User: The target is 8-oxo-dGTP diphosphatase from Actinomycetes: MRTDLPRGAVAIITNSKGELLLHLRDDIPSIAWPGHWSVLGGGCDPGEHPRRAIVRELREEAGLTITRLEELCEVFDEHGSGQLITVYAANWDGDAALLPLSEGAKLSWVAPGQLDTLTIPPFIRTAIDRYLAARP

The starting nanobody, numbered sequentially along its chain: EVKLVESGGGLVQPGGSLRLSCAASGSLFSRMTIGWYRQTPGKQRDLVADIAAIGITRYGDSVKGRFTISRDNTKNTVYLQMNSLKPEDTAVYYCYGKHKWDPRYWGQGTQVTVSS

Co-folded model of the target and the binder:
Amino acid sequence: MRTDLPRGAVAIITNSKGELLLHLRDDIPSIAWPGHWSVLGGGCDPGEHPRRAIVRELREEAGLTITRLEELCEVFDEHGSGQLITVYAANWDGDAALLPLSEGAKLSWVAPGQLDTLTIPPFIRTAIDRYLAARP
Amino acid sequence: EVKLVESGGGLVQPGGSLRLSCAASGSLFSRMTIGWYRQTPGKQRDLVADIAAIGITRYGDSVKGRFTISRDNTKNTVYLQMNSLKPEDTAVYYCYGKHKWDPRYWGQGTQVTVSS
Repeated sequence: MRTDLPRGAVAIITNSKGELLLHLRDDIPSIAWPGHWSVLGGGCDPGEHPRRAIVRELREEAGLTITRLEELCEVFDEHGSGQLITVYAANWDGDAALLPLSEGAKLSWVAPGQLDTLTIPPFIRTAIDRYLAARP
Repeated sequence: EVKLVESGGGLVQPGGSLRLSCAASGSLFSRMTIGWYRQTPGKQRDLVADIAAIGITRYGDSVKGRFTISRDNTKNTVYLQMNSLKPEDTAVYYCYGKHKWDPRYWGQGTQVTVSS
């Protein structure tokens, strides 16, 4: 049972073209998965349910207000943060270049066919692959 | 690695004011959400306020309108201005930092006592 692990949440956000909203993690040795491309999200605050955490994290990281989120699965970041992460899905068709990001942050729409050109944490790639495989 | 250094706090009369500071070491400050939780004995830590790297703020219901959080990126420091203090604001205040999925960063805590 993994119920005693620290918890987090991430969101697989796609646009009407089927592209995924990914961000480049800071390349600093002290953080989990430095320099990797990933989805938006973060750890839960004390006592915070993963669904509330993902709504908050989208707002904090990118100024996104997205509340229609479908829960997809849980994944475990064994080799990084050690968190049990709830994966959500959402649709958003905005322009990533217009989002309010902190200095130096990078957020991009990425086509599924371009995923193999990026370095992505394995547990995130697993979640993305599951999401893509489940679409009709 | 990030280290959070807290300052401020102390004893103040009801209706008084205090300003807490939290300075962050390391290169992550400009990417972090930083703020405070407070704790009284036997209770959970409660959010007081925090401020995201992009400037979005949150306040606990009991402090909204009385406390103001701000950040100064040139000094790698976040400030909590606490006005109109009440006895129920008495607690240990912990500086709190977070960056995405990384483990949380906590300061050592500072005592705030509001008493006549």

All structures and binding outcomes here are computed predictions, with no experiment behind them.

What does R31Y/A52Y/R58Y do to the binder?

Reply: It is predicted to impair binding greatly, and no reliable pose emerges. Originally, CDR1's R31 forms a salt bridge with target D26, while in CDR2, A52 rests against target E60 and R58 pairs with target D45 and E60. Lost charge pairs or crowding could be responsible, but the effects cannot be separated.

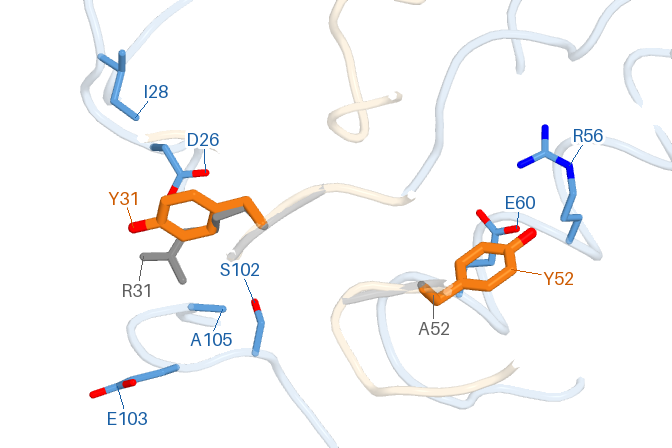
R31Y and A52Y are overlaid on the earlier pose near target D26 and E60, with old side chains gray, new ones orange and target residues blue. Each close-up shows one of several predicted models, with close polar atoms joined by dashes; the discussion ignores those that don't recur across predictions.

User: What about R58W/Y96I/W101K?

Reply: This too is predicted to impair binding severely, leaving placement uncertain. In the starting CDR3, Y96 makes no steady contact, but W101 nestles among target V10, R25, G42 and F123. Lysine probably suits that pocket poorly, though losing binder R58's salt bridges may also matter.

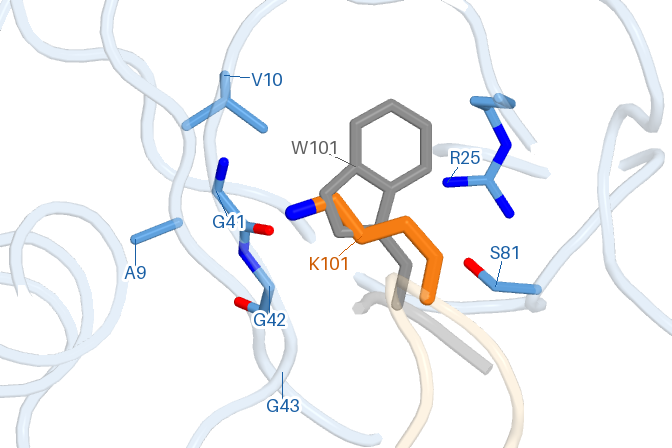
W101K is laid onto the earlier pose beside target V10, R25 and G42.

User: And Y96F alone?

Reply: Predicted binding is about the same. Neither ring contacts the target consistently, so the hydroxyl appears dispensable, although binder R104 loses a hydrogen bond to target G43. The start remains the running best.

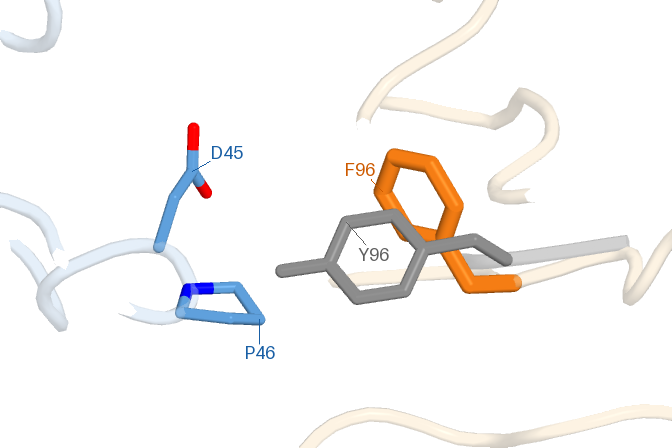
Y96F appears with target D45 and P46.

User: How does I54N in CDR2 fare?

Reply: It is predicted to impair binding. The isoleucine lies against target E60, P100, L101 and S102, whereas the asparagine variant has no dependable pose. This patch may prefer a nonpolar partner.

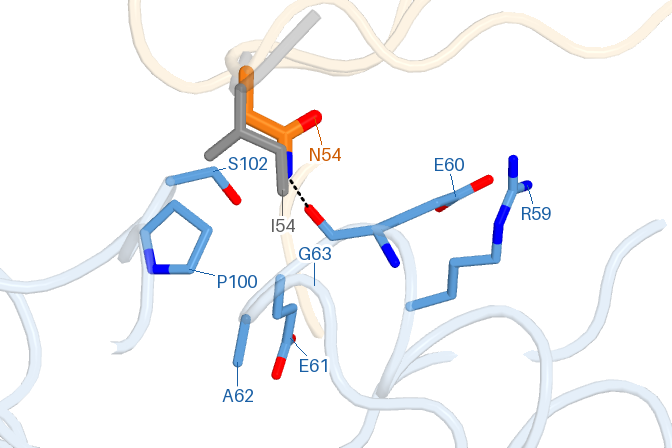
I54N is shown near target E60, P100 and S102.

User: What happens with L28M in CDR1?

Reply: Little change in binding is expected. Leucine touches target I31, and methionine also reaches target I28, while binder K100 gains a hydrogen bond to target H23. These additions bring no clear benefit, so leucine stays.

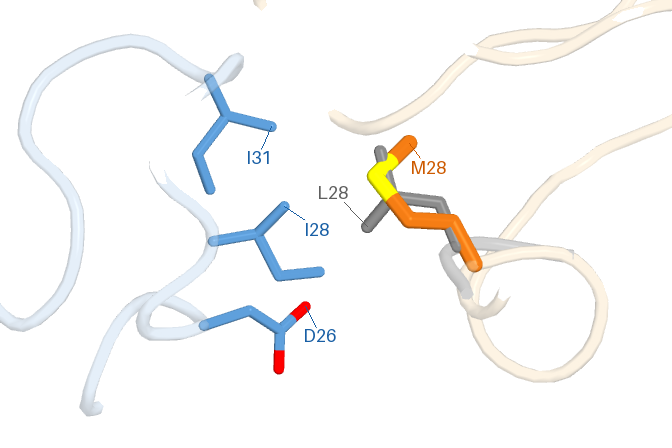
L28M sits beside target I28 and I31.

User: And L28I?

Reply: Again, predicted binding holds level. The binder's side chain trades contact with target I31 for target I28, suggesting that similarly sized hydrophobic residues are interchangeable here.

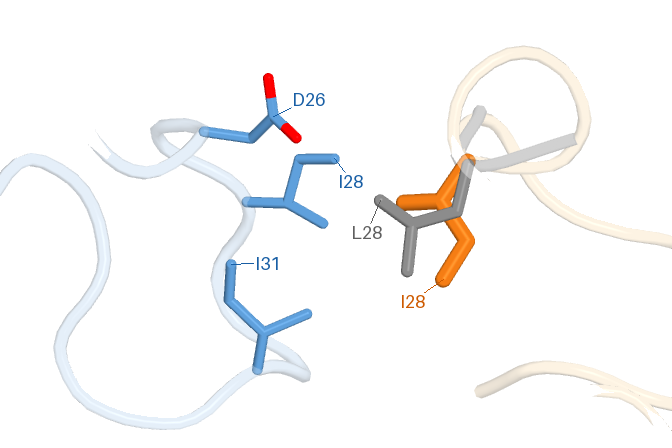
L28I is drawn with target D26, I28 and I31.

User: What does R104I in CDR3 do?

Reply: It leaves predicted binding essentially unchanged and is not kept. Arginine pairs with target D45 and hydrogen-bonds to the backbone of target G43 and C44, but lies near the positive target R56. Isoleucine touches target P46 instead, and binder K98 gains a salt bridge with target E57. Gains and losses may cancel.

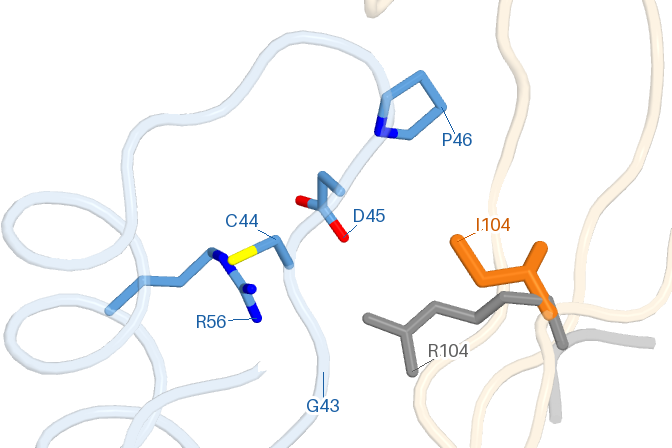
R104I appears near target D45, P46 and R56.

User: How about R58P?

Reply: The substitution is predicted to impair binding sharply, and the complex cannot be modelled with confidence. Proline cannot reproduce arginine's salt bridges to target D45 and E60, and it may also distort the binder's strand.

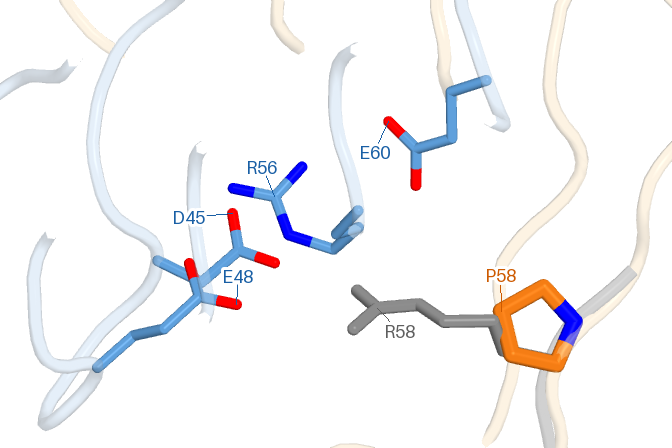
R58P is shown with target D45, R56 and E60.

User: What comes of A52S/H99Y/K100R?

Reply: This variant is predicted to improve binding greatly and becomes the running best. Binder S52 adds a hydrogen bond to the backbone of target E60. In CDR3, Y99 keeps histidine's contacts with target D26 and I31, adding packing and a backbone hydrogen bond at D26. R100, like lysine, pairs with target E61 and bonds backbone to backbone with target G43. The new hydrogen bonds plausibly help, but no single substitution can take the credit.

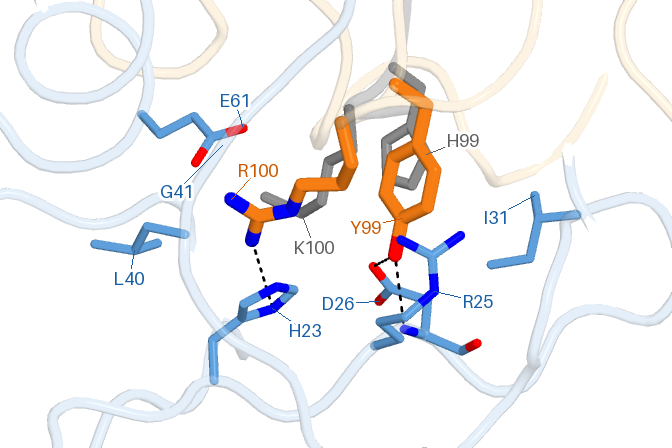
K100R and H99Y are drawn among target H23, D26, I31 and E61.

User: Building on that, what does S52K do?

Reply: It is predicted to impair binding heavily. Lysine gains a salt bridge with target E61 but loses serine's hydrogen bond to target E60, and binder R31 loses its bond to target E103. The long side chain may unsettle a tight site despite its complementary charge.

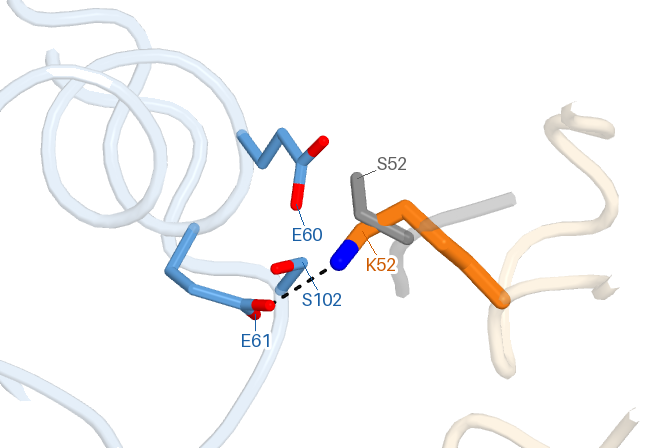
S52K appears beside target E60, E61 and S102.

User: And R31Y/P103T/Y105N?

Reply: Together they are predicted to impair binding substantially. Binder Y31 only grazes the target, giving up arginine's salt bridge to target D26 and hydrogen bonds to target S102, E103 and G104. In CDR3, T103 loosens proline's contact with target S81, and N105 loses an already faint contact. Binder Y99, R100 and W101 each lose a hydrogen bond too, suggesting that the disruption spreads along the loop.

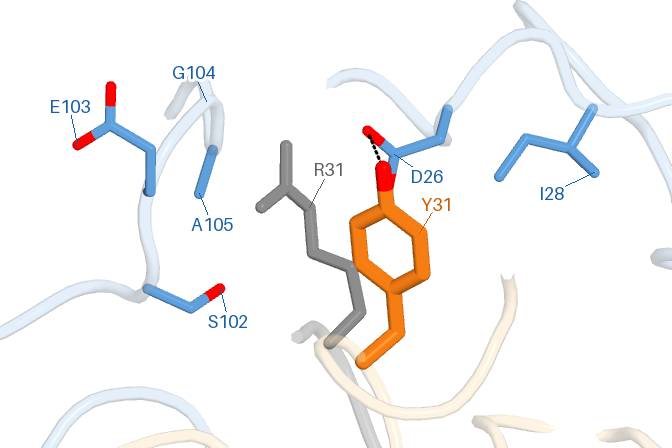
R31Y is shown with target D26, E103 and G104.

User: What about S52N?

Reply: Asparagine is predicted to impair binding strongly, with no trustworthy pose. Although it can form hydrogen bonds, it may be too large for serine's place against target E60, a reading consistent with the lysine and tyrosine variants.

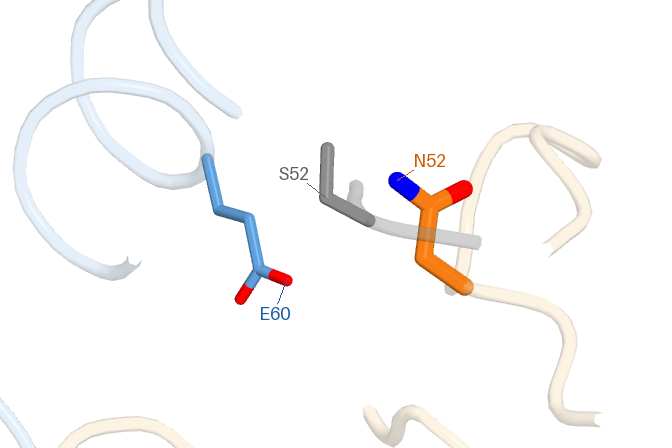
S52N is drawn next to target E60.

User: How does S30G/W101F/R104L turn out?

Reply: The combination is predicted to impair binding. Binder F101 occupies tryptophan's pocket but cannot supply its hydrogen bond to target D77. Binder L104 gives up the salt bridge with target D45, and binder position 30 only brushes target S102 either way. Since R104I is neutral, the ring change is a plausible cause, though it is not isolated.

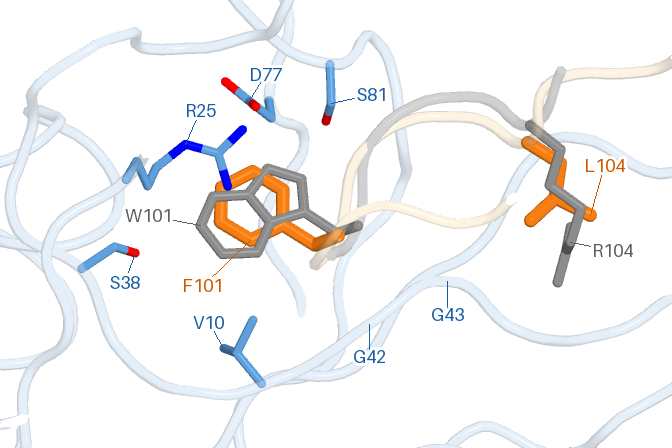
W101F and R104L appear with target V10, R25, G43 and D77.

User: What does I54N do on the current running best?

Reply: Here it is predicted to impair binding greatly. Asparagine hydrogen-bonds to the backbone of target E60 and P100, but isoleucine's packing against target E60, A62, P100 and L101 disappears. The polar bonds apparently cannot repay the lost nonpolar contact.

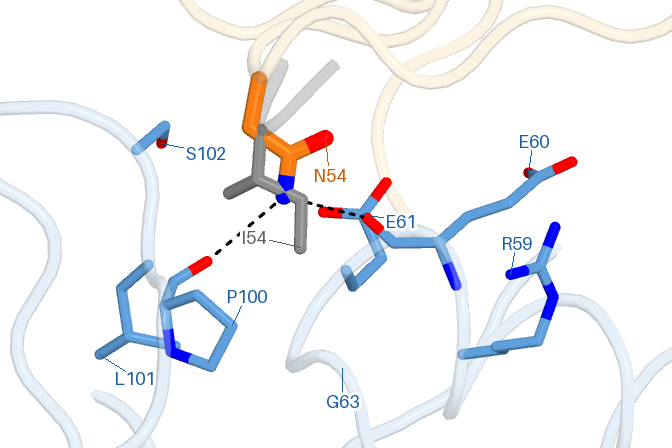
I54N sits among target E60, P100 and L101.

User: And L28H/D50K/D102Y?

Reply: This set is predicted to impair binding severely, and its pose is unresolved. Beforehand, binder L28 touches target I28 and I31, D50 sits near the like-charged target E60, and CDR3's D102 pairs with target R25 and bonds to the backbone of target A32. Any relief from reversing the charge at 50 may be outweighed by the other losses.

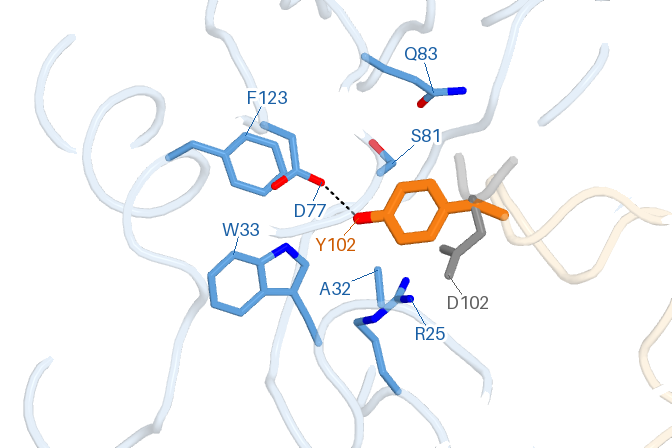
D102Y is shown near target R25, A32 and W33.

User: What happens with R100Q?

Reply: It is predicted to improve binding, giving a new running best. Glutamine loses the salt bridge to target E61 but keeps the contacts with target H23 and G43, and now rests against target R25 and hydrogen-bonds to it. A neutral amide may suit a site beside that arginine better than another positive charge does.

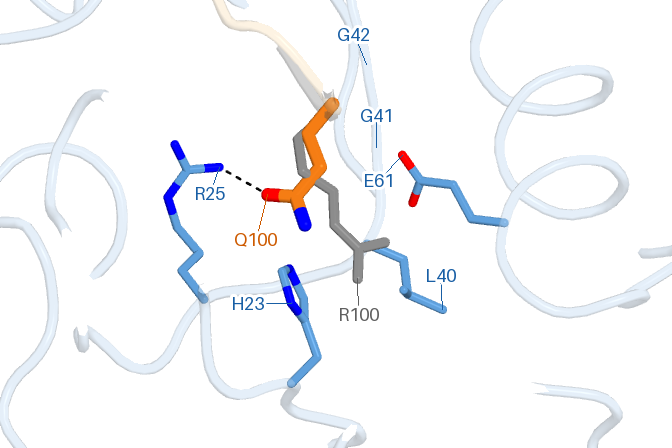
R100Q is drawn with target H23, R25 and E61.

User: How about L28D/I56L/R58L?

Reply: The variant is predicted to impair binding greatly and cannot be placed reliably. It puts a charge where binder L28 meets two target isoleucines, reshapes binder I56 against target R59, and removes binder R58's salt bridges. Every variant replacing R58 fares badly, which suggests that loss contributes.

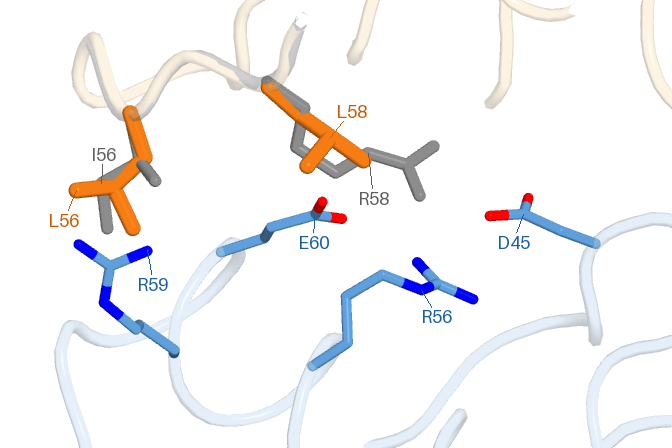
R58L and I56L are overlaid on the earlier pose near target D45, R59 and E60.

User: Which design is best overall?

Reply: The one carrying A52S/H99Y/K100Q is predicted to improve binding greatly over the start, with a confidently modelled interface: EVKLVESGGGLVQPGGSLRLSCAASGSLFSRMTIGWYRQTPGKQRDLVADISAIGITRYGDSVKGRFTISRDNTKNTVYLQMNSLKPEDTAVYYCYGKYQWDPRYWGQGTQVTVSS

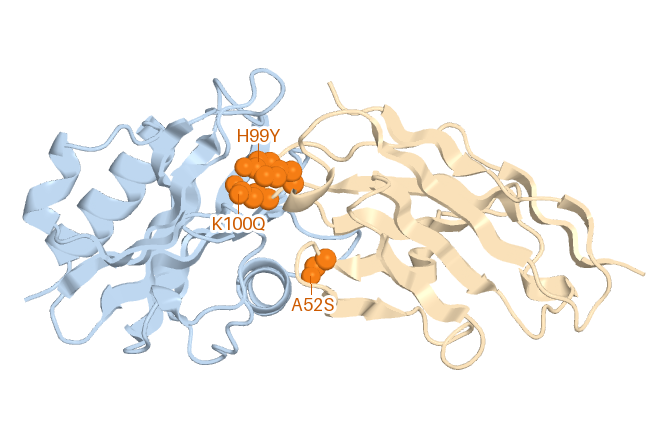
The final complex shows the target in pale blue and the binder in pale orange, with changed side chains as orange spheres.

User: What does this target want from a binder?

Reply: In CDR3, the predictions favor tryptophan at 101 in the pocket by target R25 and F123, and neutral glutamine over arginine at 100. They also favor designs with binder Y99 against target D26 and binder D102 paired with target R25, though neither is tested alone.

In CDR2, they favor a small residue such as serine at 52, hydrophobic isoleucine at 54, and arginine at 58 facing target D45 and E60. In CDR1, the better designs keep R31 against target D26 and a hydrophobic residue at 28. Binder positions 96 and 104 tolerate some change.

The predictions argue against bulk at binder position 52, a polar amide at 54, and removing R31 or R58. An added salt bridge or hydrogen bond is not enough if it costs the surrounding fit.